# Shaping a nanobody against a Dietzia nitrite reductase subunit

The target is the small subunit of nitrite reductase (NAD(P)H) from Dietzia. Its site is an acidic surface of strands and loops.

Target sequence: MGRRAPRRDRRLPGRRLIPGRGVAALLPDGRQVAVYKIDDDEVRALCNIDPVARAAVMSRGLVGDRAGEPAVISPIGKQAYALADGRGLDDPSHGLSVFPARVAADGTVFVATQPAVRHARVIAA

Starting nanobody: QVQLQESGGGLVQAGGSLTLSCAVSGLTSRSYYIGWFRQAPGKEREFVAAISLLFGSTYYTDSVKGRFTISRDNAKNTVFLQMNSLKPEDTAVYYCAAGASSSAGRVSNPERYNYWGQGTQVTVSS

Predicted starting complex, target first:
């Protein structure tokens, strides 16, 4: 039985990402993240669980803005969350944890396995 | 209306350090990259580093990775380029530039940047 190696990154092929759309990915600890392509060099990775709807749906959310702030909007509850720090723009008591993510020169997307901006974890109902 | 002002250039010996600053004004949103480019005499302008003002993501050309660090001070709308372990080939006029996040192309492409500073001279002596 091999020892579990610490994984620092989850890898995704960048060509599967469409600007303005999310893709769900599973991290080694069982967390789901939604990964959004912003442009050729920028991706955002946030928790896939909408804490208001209590459902793993944020990868199906629409990327847009609220009053000039880039946001993702839940497909179920219509709640908006800031892409920069995950805070709830309609209900500040809720937020989406934000995971460091980057695009390599070859287009590969790396997503950290631990969040850099933490919000309360919510288990999907 | 967007204005960029570089400062911090000068003469430094090889192996030394220098910090460049880019004061940014006139932006109507935070959806911009701020990039540093440099141009040596007789050469084309080349990409050095960039930072997303909105997300904080950083980008570097290979020849400066591990030696240069780009950062920002959100309170002052200032972007910094910390240059360590300077080499004579780093000698150039350094420009900061601003380009919208929605622009097409890589952040390393100078054509995606709409606003440019006047430049600051960095000279690295042997």
């Amino acid at each position: 039985m091999g020892r579990r190696a610490p994984r620092r990154d989850r890898r995704l092929p960048g060509r599967r990402l469409i600007p303005g759309r999310g893709v769900a990915a599973l991290l080694p600890d069982g967390r789901q993240v939604a990964v959004y392509k912003i442009d050729d060099d920028e991706v955002r990775a946030l928790c896939n669980i909408d804490p208001v709807a209590r459902a793993a749906v944020m990868s199906r959310g629409l990327v847009g803005d609220r009053a000039g702030e880039p946001a993702v909007i839940s497909p179920i509850g219509k709640q908006a969350y800031a892409l920069a720090d995950g805070r709830g723009l309609d209900d500040p008591s809720h937020g989406l944890s934000v995971f460091p993510a980057r695009v390599a020169a070859d287009g590969t997307v790396f997503v950290a396995t631990q969040p850099a901006v933490r919000h309360a974890r919510v288990i999907a109902a | 209306q967007v204005q960029l002002q570089e400062s911090g250039g000068g003469l430094v010996q090889a192996g030394g350090s220098l910090t460049l600053s880019c004061a940014v004004s006139g932006l109507t949103s935070r959806s911009y990259y701020i990039g540093w480019f440099r141009q040596a005499p007789g050469k084309e302008r080349e990409f050095v580093a960039a930072i997303s003002l909105l997300f904080g993501s950083t980008y570097y050309t290979d020849s400066v990775k591990g030696r240069f660090t780009i950062s920002r001070d959100n309170a002052k709308n200032t972007v910094f380029l910390q240059m360590n372990s300077l080499k004579p080939e780093d000698t150039a006029v350094y420009y900061c530039a601003a380009g919208a996040s929605s622009s097409a192309g890589r952040v390393s492409n100078p054509e995606r940047y709409n606003y440019w500073g006047q430049g600051t001279q960095v000279t690295v002596s042997s």

Numbering runs sequentially along each chain. All structures and binding effects are computed, and none has been tested experimentally. Each variant is compared with the parent sequence, the best design so far, and only improvements carry forward.

## 1. S52H, R106L, R112Y

Could you check whether S52H, R106L and R112Y give the target a stronger partner?

Result: No, a far weaker one is predicted, with no reliable placement. The parent's Arg106, in CDR3, forms a salt bridge with target Asp41 and hydrogen bonds to the backbone of Asp40 and Ala105. Leucine's side chain can do neither, though the peripheral changes at 52 and 112 may also contribute.

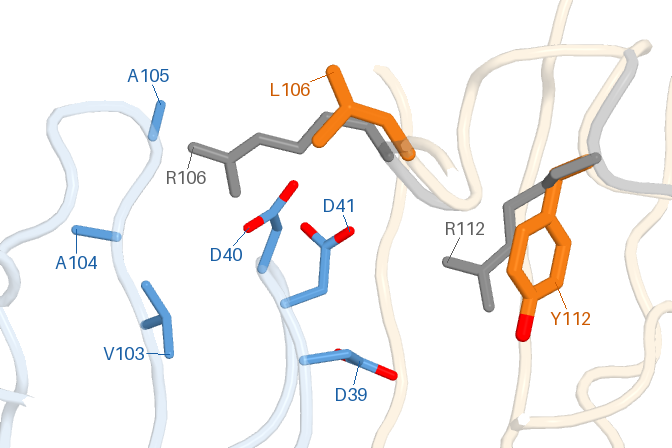
R106L and R112Y overlaid on the parent pose, with old side chains gray, new ones orange and target residues, including Asp39 and Asp41, blue. Here and below, any dashes link polar atoms that lie close in one sampled model; the discussion ignores those that don't recur across predictions.

## 2. S31T, S57N, Y59E

If we introduce S31T, S57N and Y59E, should the binder improve?

Result: No, expect a steep decline. The parent's Ser57 and Tyr59, in CDR2, hydrogen-bond to target Glu42, while Ser31 grazes target Pro70. The variant's placement is uncertain, but the target's acids plausibly repel a glutamate at 59.

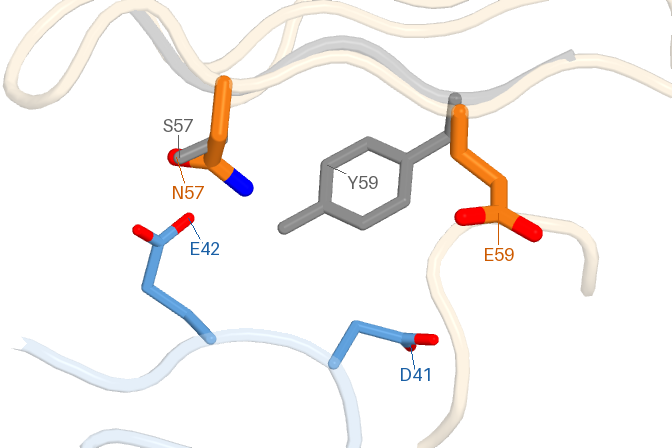
Y59E and S57N overlaid near target Asp41 and Glu42.

## 3. Y33F, L54R, F55W

Y33F, L54R and F55W: good idea or bad idea for binding?

Result: Bad idea; predicted binding drops sharply, leaving no dependable pose. Binder Tyr33, in CDR1, loses the hydroxyl that can bond to target Asp39. Arginine replaces a nonpolar contact with target Pro70, and tryptophan may crowd the patch that binder Phe55 occupies.

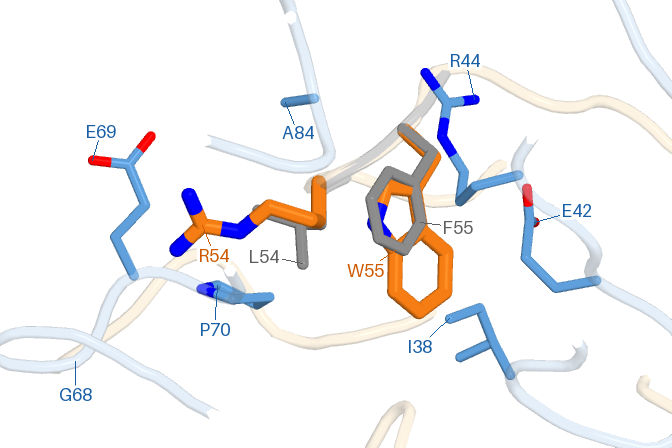
F55W and L54R overlaid near target Ile38, Arg44 and Pro70.

## 4. Y33M, S101D, R106Y

Do Y33M, S101D and R106Y make a stronger partner than the parent sequence?

Result: No, a much weaker one is predicted, its position unresolved. The binder gives up Tyr33's hydrogen bond and Arg106's salt bridge while adding an acid near target Asp39, all of which probably suit this negative surface poorly.

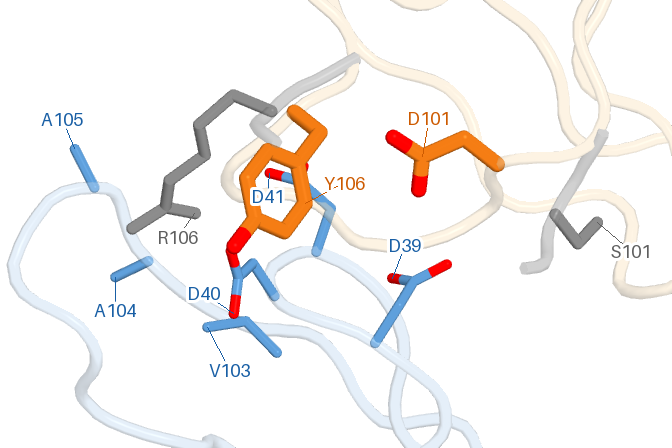
R106Y and S101D overlaid near target Asp39, Asp40 and Asp41.

## 5. S103T, S108Y, N109T

Should we expect improvement from S103T, S108Y and N109T?

Result: No, expect no meaningful change. None of these CDR3 positions steadily touches the target in the parent, and afterward only Thr103 brushes target Ala84, although the pose differs. The parent stays.

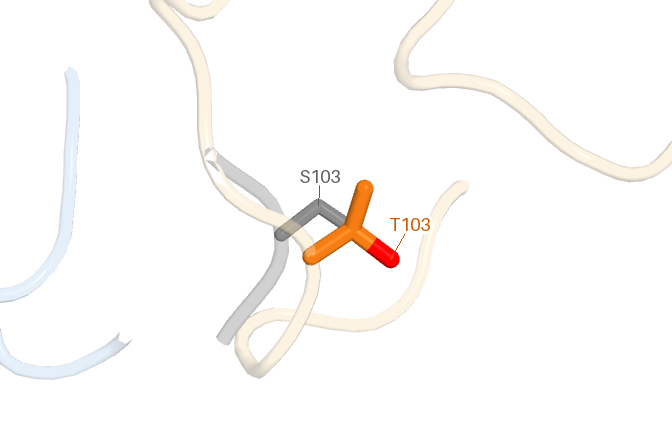
S103T, with the old binder overlaid on the new pose.

## 6. L54V, F55L

Are L54V and F55L a good or bad idea?

Result: Bad idea; modelled binding drops and the pose becomes doubtful. The parent's Leu54 rests on target Pro70, and its Phe55 lies against target Ile38, Glu42, Arg44, Leu83 and Ala84. Smaller side chains probably cover this surface less fully.

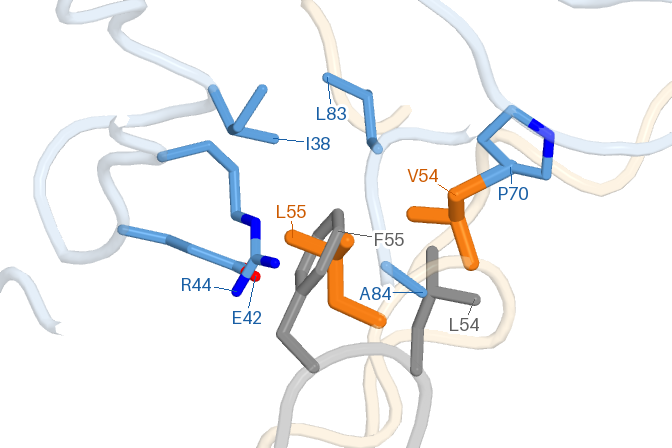
F55L and L54V near target Ile38, Pro70 and Leu83.

## 7. L54I, F55Y, S57H

Could you check whether L54I, F55Y and S57H make a stronger partner?

Result: No, a far weaker one is predicted, without a settled pose. Isoleucine branches differently beside target Pro70, tyrosine adds a hydroxyl near Leu83, and histidine replaces a small donor to Glu42. Together they may spoil a close CDR2 fit.

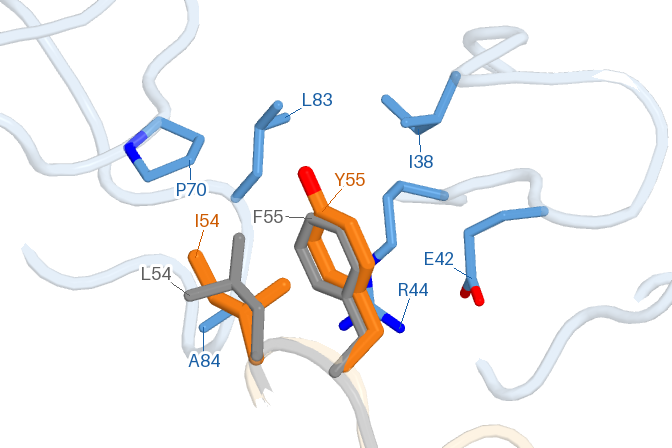
F55Y and L54I overlaid near target Ile38, Pro70 and Leu83.

## 8. F55E, R106K

If we introduce F55E and R106K, should binding improve?

Result: No, expect a large decline. No trustworthy pose emerges, but glutamate would put an acid beside target Glu42 in place of an aromatic ring. Lysine keeps its predecessor's charge yet may not reproduce arginine's hydrogen bonds to the target backbone.

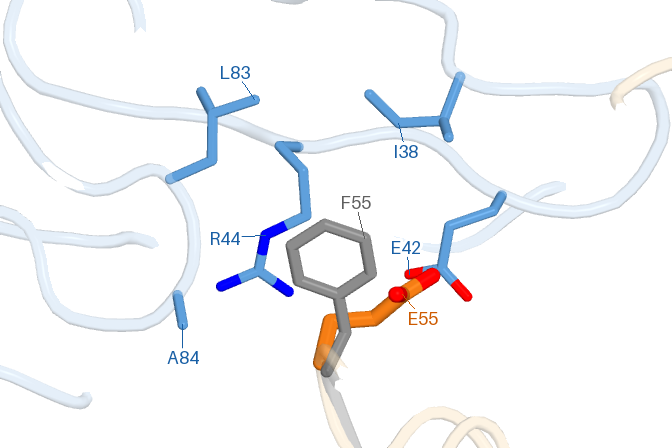
F55E overlaid near target Ile38, Glu42 and Arg44.

## 9. Y33W, S52D, F55Y

Y33W, S52D and F55Y: good or bad for binding?

Result: Bad; predicted binding falls steeply and placement is unclear. Binder Ser52 sits at the edge of target Glu42, so aspartate there could be repelled. The larger aromatics at 33 and 55 cannot be judged separately.

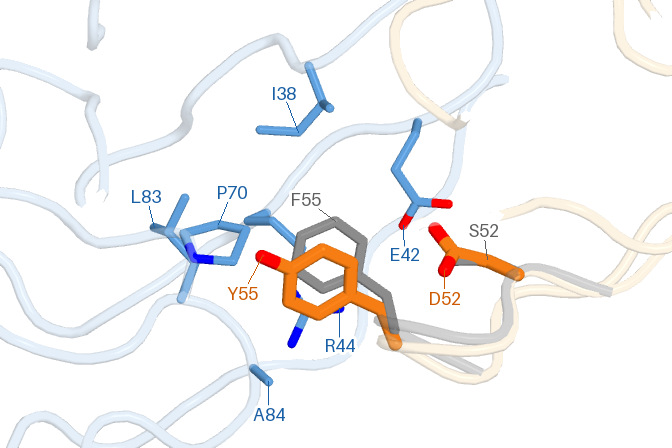
F55Y and S52D overlaid near target Glu42 and Arg44.

## 10. R106L, V107R

Would R106L and V107R give the target a stronger partner?

Result: No, a much weaker one is expected, with no convincing pose. The parent grips target Asp41 through Arg106's salt bridge and Val107's packing and backbone hydrogen bond. Moving the charge one position along apparently cannot replace that arrangement.

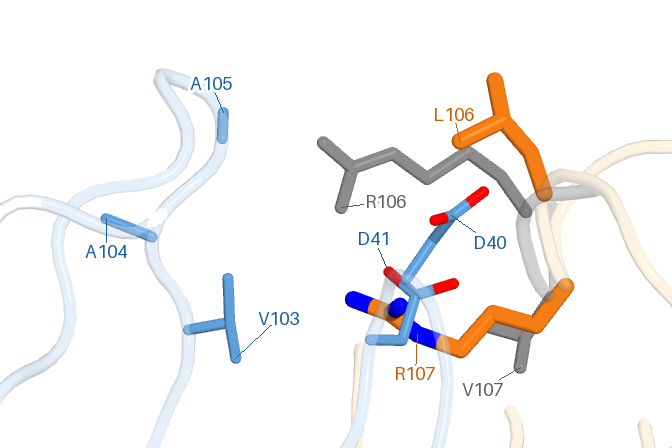
R106L and V107R overlaid near target Asp40, Asp41 and Ala105.

## 11. Y33F, F55Y, Y59R

Should the binder improve with Y33F, F55Y and Y59R?

Result: No, expect a sharp decline and an uncertain pose. The binder loses the tyrosine hydroxyls serving target Asp39 and Glu42 and gains one at 55. Extra positive charge seems insufficient to compensate.

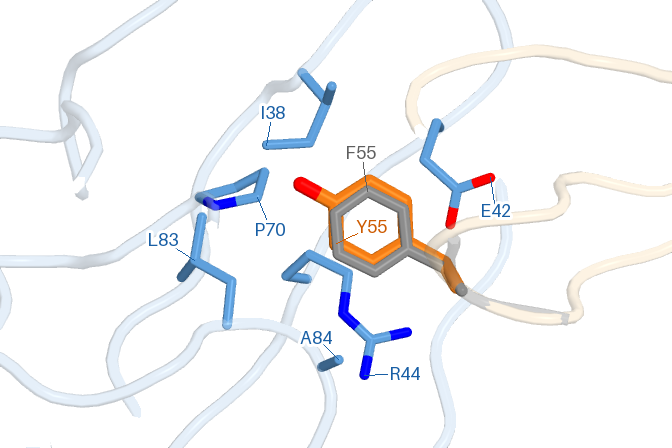
F55Y overlaid near target Ile38, Leu83 and Ala84.

## 12. Y33W, A104G

Y33W with A104G: good idea or bad idea?

Result: Good idea; predicted affinity rises greatly, and both changes enter the parent sequence. Binder Trp33 keeps the hydrogen bond to target Asp39 and also lies against Asp41 and Glu42, as suits a broad ring with an NH donor. Binder Gly104 skims target Asp40, where alanine has no steady contact.

Binder Ser52 gains a hydrogen bond to target Glu42, while Tyr59 trades its own for one to the backbone of target Val103. Either change could contribute, and tryptophan's acceptance here suggests variant 9 suffers from S52D, F55Y or the absence of Gly104.

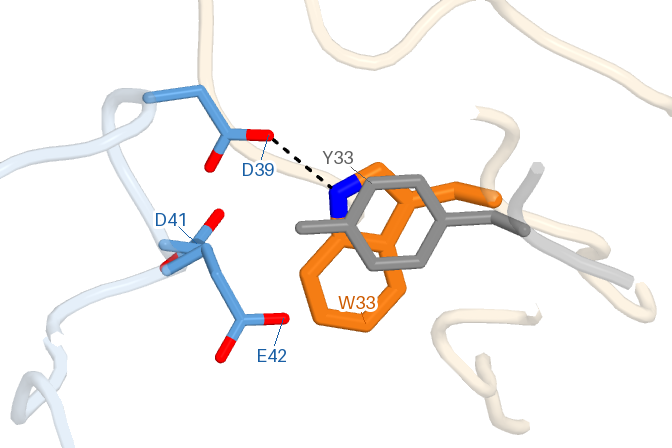
Y33W beside target Asp39, Asp41 and Glu42.

## 13. W33Y, L54F, S101T

Do W33Y, L54F and S101T make a stronger partner than the new parent sequence?

Result: No, a far weaker one is predicted, without reliable placement. Restoring tyrosine probably sacrifices tryptophan's added packing. Phenylalanine may also fit poorly against target Pro70, as may threonine near Asp39.

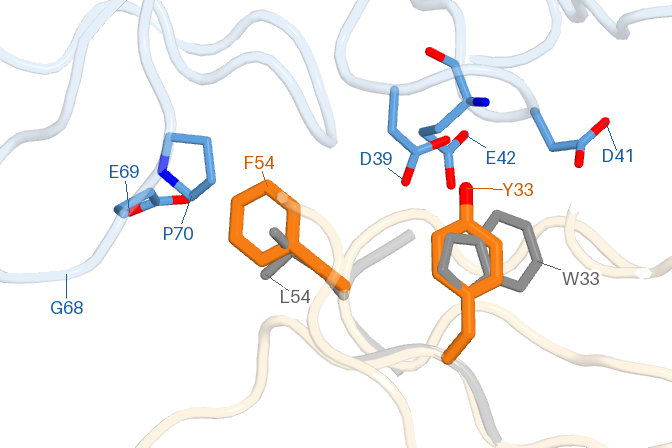
W33Y and L54F overlaid near target Asp39, Glu42 and Pro70.

## 14. S57T, Y59I, V107I

If we introduce S57T, Y59I and V107I, should we expect improvement?

Result: No, expect much the same binding, so the parent stays. Binder Thr57 keeps the hydrogen bond to target Glu42 and adds packing, while Ile107 preserves valine's contacts. Binder Ile59 still touches target Asp41 but loses tyrosine's bonds to the target backbone. Gains and losses may cancel.

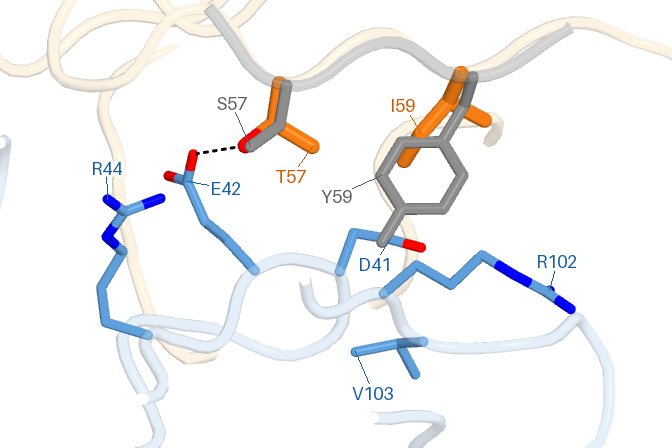
Y59I and S57T near target Asp41, Glu42 and Val103.

## 15. G104S, R106T

G104S and R106T: good or bad for binding?

Result: Bad; computed binding drops heavily and the pose is unresolved. The parent's Arg106 pairs with target Asp41 and bonds to the backbone of target Ala104 and Ala105. Short, neutral threonine probably cannot substitute, and replacing glycine may restrict the loop.

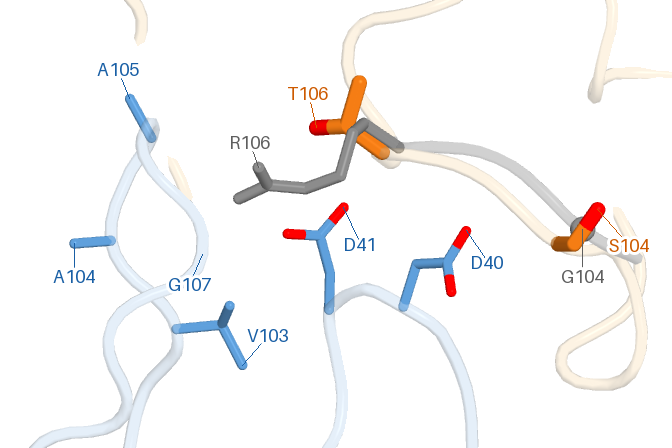
R106T and G104S overlaid near target Asp40, Asp41 and Ala105.

## 16. R30S, S31R, S101H

Could you check whether R30S, S31R and S101H give the target a stronger partner?

Result: Yes, a much stronger one is predicted, and all three changes are kept. Binder position 31, without steady contact in the parent, now forms a salt bridge with target Asp65, bonds to the Gly68 backbone and lies along Glu69 and Pro70. Arginine's length and charge plausibly allow this reach.

Where serine only grazes target Asp39, binder His101 hydrogen-bonds to it and meets target Ile38 and Glu42. Position 30 has no steady contact before or after. Elsewhere, binder Arg106 gains packing against target Asp40, while the binder's Ser52 and Phe55 lose contacts with target Glu42 and Pro70, respectively. No change's share is isolated.

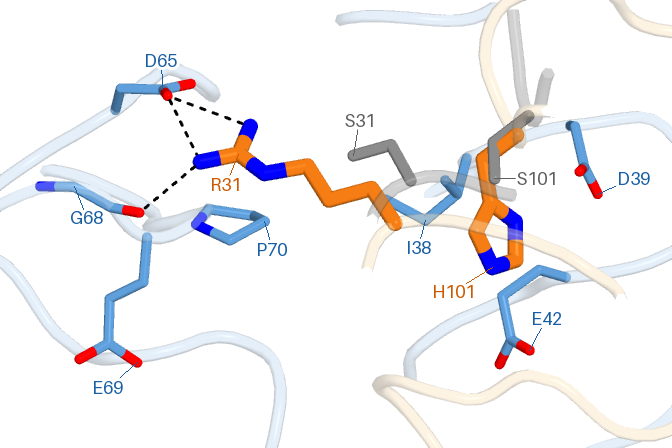
S31R and S101H near target Asp39, Glu42, Asp65 and Pro70.

## What does this target want from a binder?

Variant 16 is the best overall, predicted to bind far better than the start, and carries R30S, S31R, Y33W, S101H and A104G.

Final sequence: QVQLQESGGGLVQAGGSLTLSCAVSGLTSSRYWIGWFRQAPGKEREFVAAISLLFGSTYYTDSVKGRFTISRDNAKNTVFLQMNSLKPEDTAVYYCAAGAHSSGGRVSNPERYNYWGQGTQVTVSS

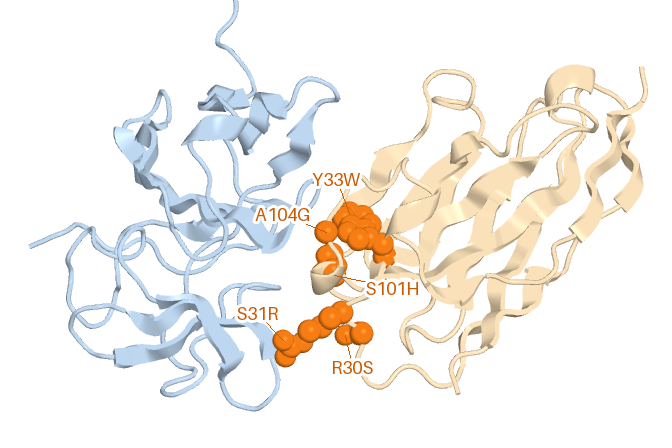
The final complex, with the target pale blue, the binder pale orange and changed side chains as orange spheres.

The predictions favor well-placed positive charges and hydrogen-bond donors facing the target's acids. On the binder, that means arginines at 31 and 106 for target Asp65 and Asp41, and Trp33, His101 and Arg112 around target Asp39. They also favor binder Leu54 and Phe55 for packing, a small hydroxyl side chain at 57, and backbone bonds from Gly105 and Val107 to target Asp40 and Asp41. Isoleucines at 59 and 107 are tolerated alongside Thr57.

They disfavor variants that add acids near the target's own, replace Arg106, or reshape Leu54 and Phe55. Because every variant combines changes, these preferences at single positions remain inferences.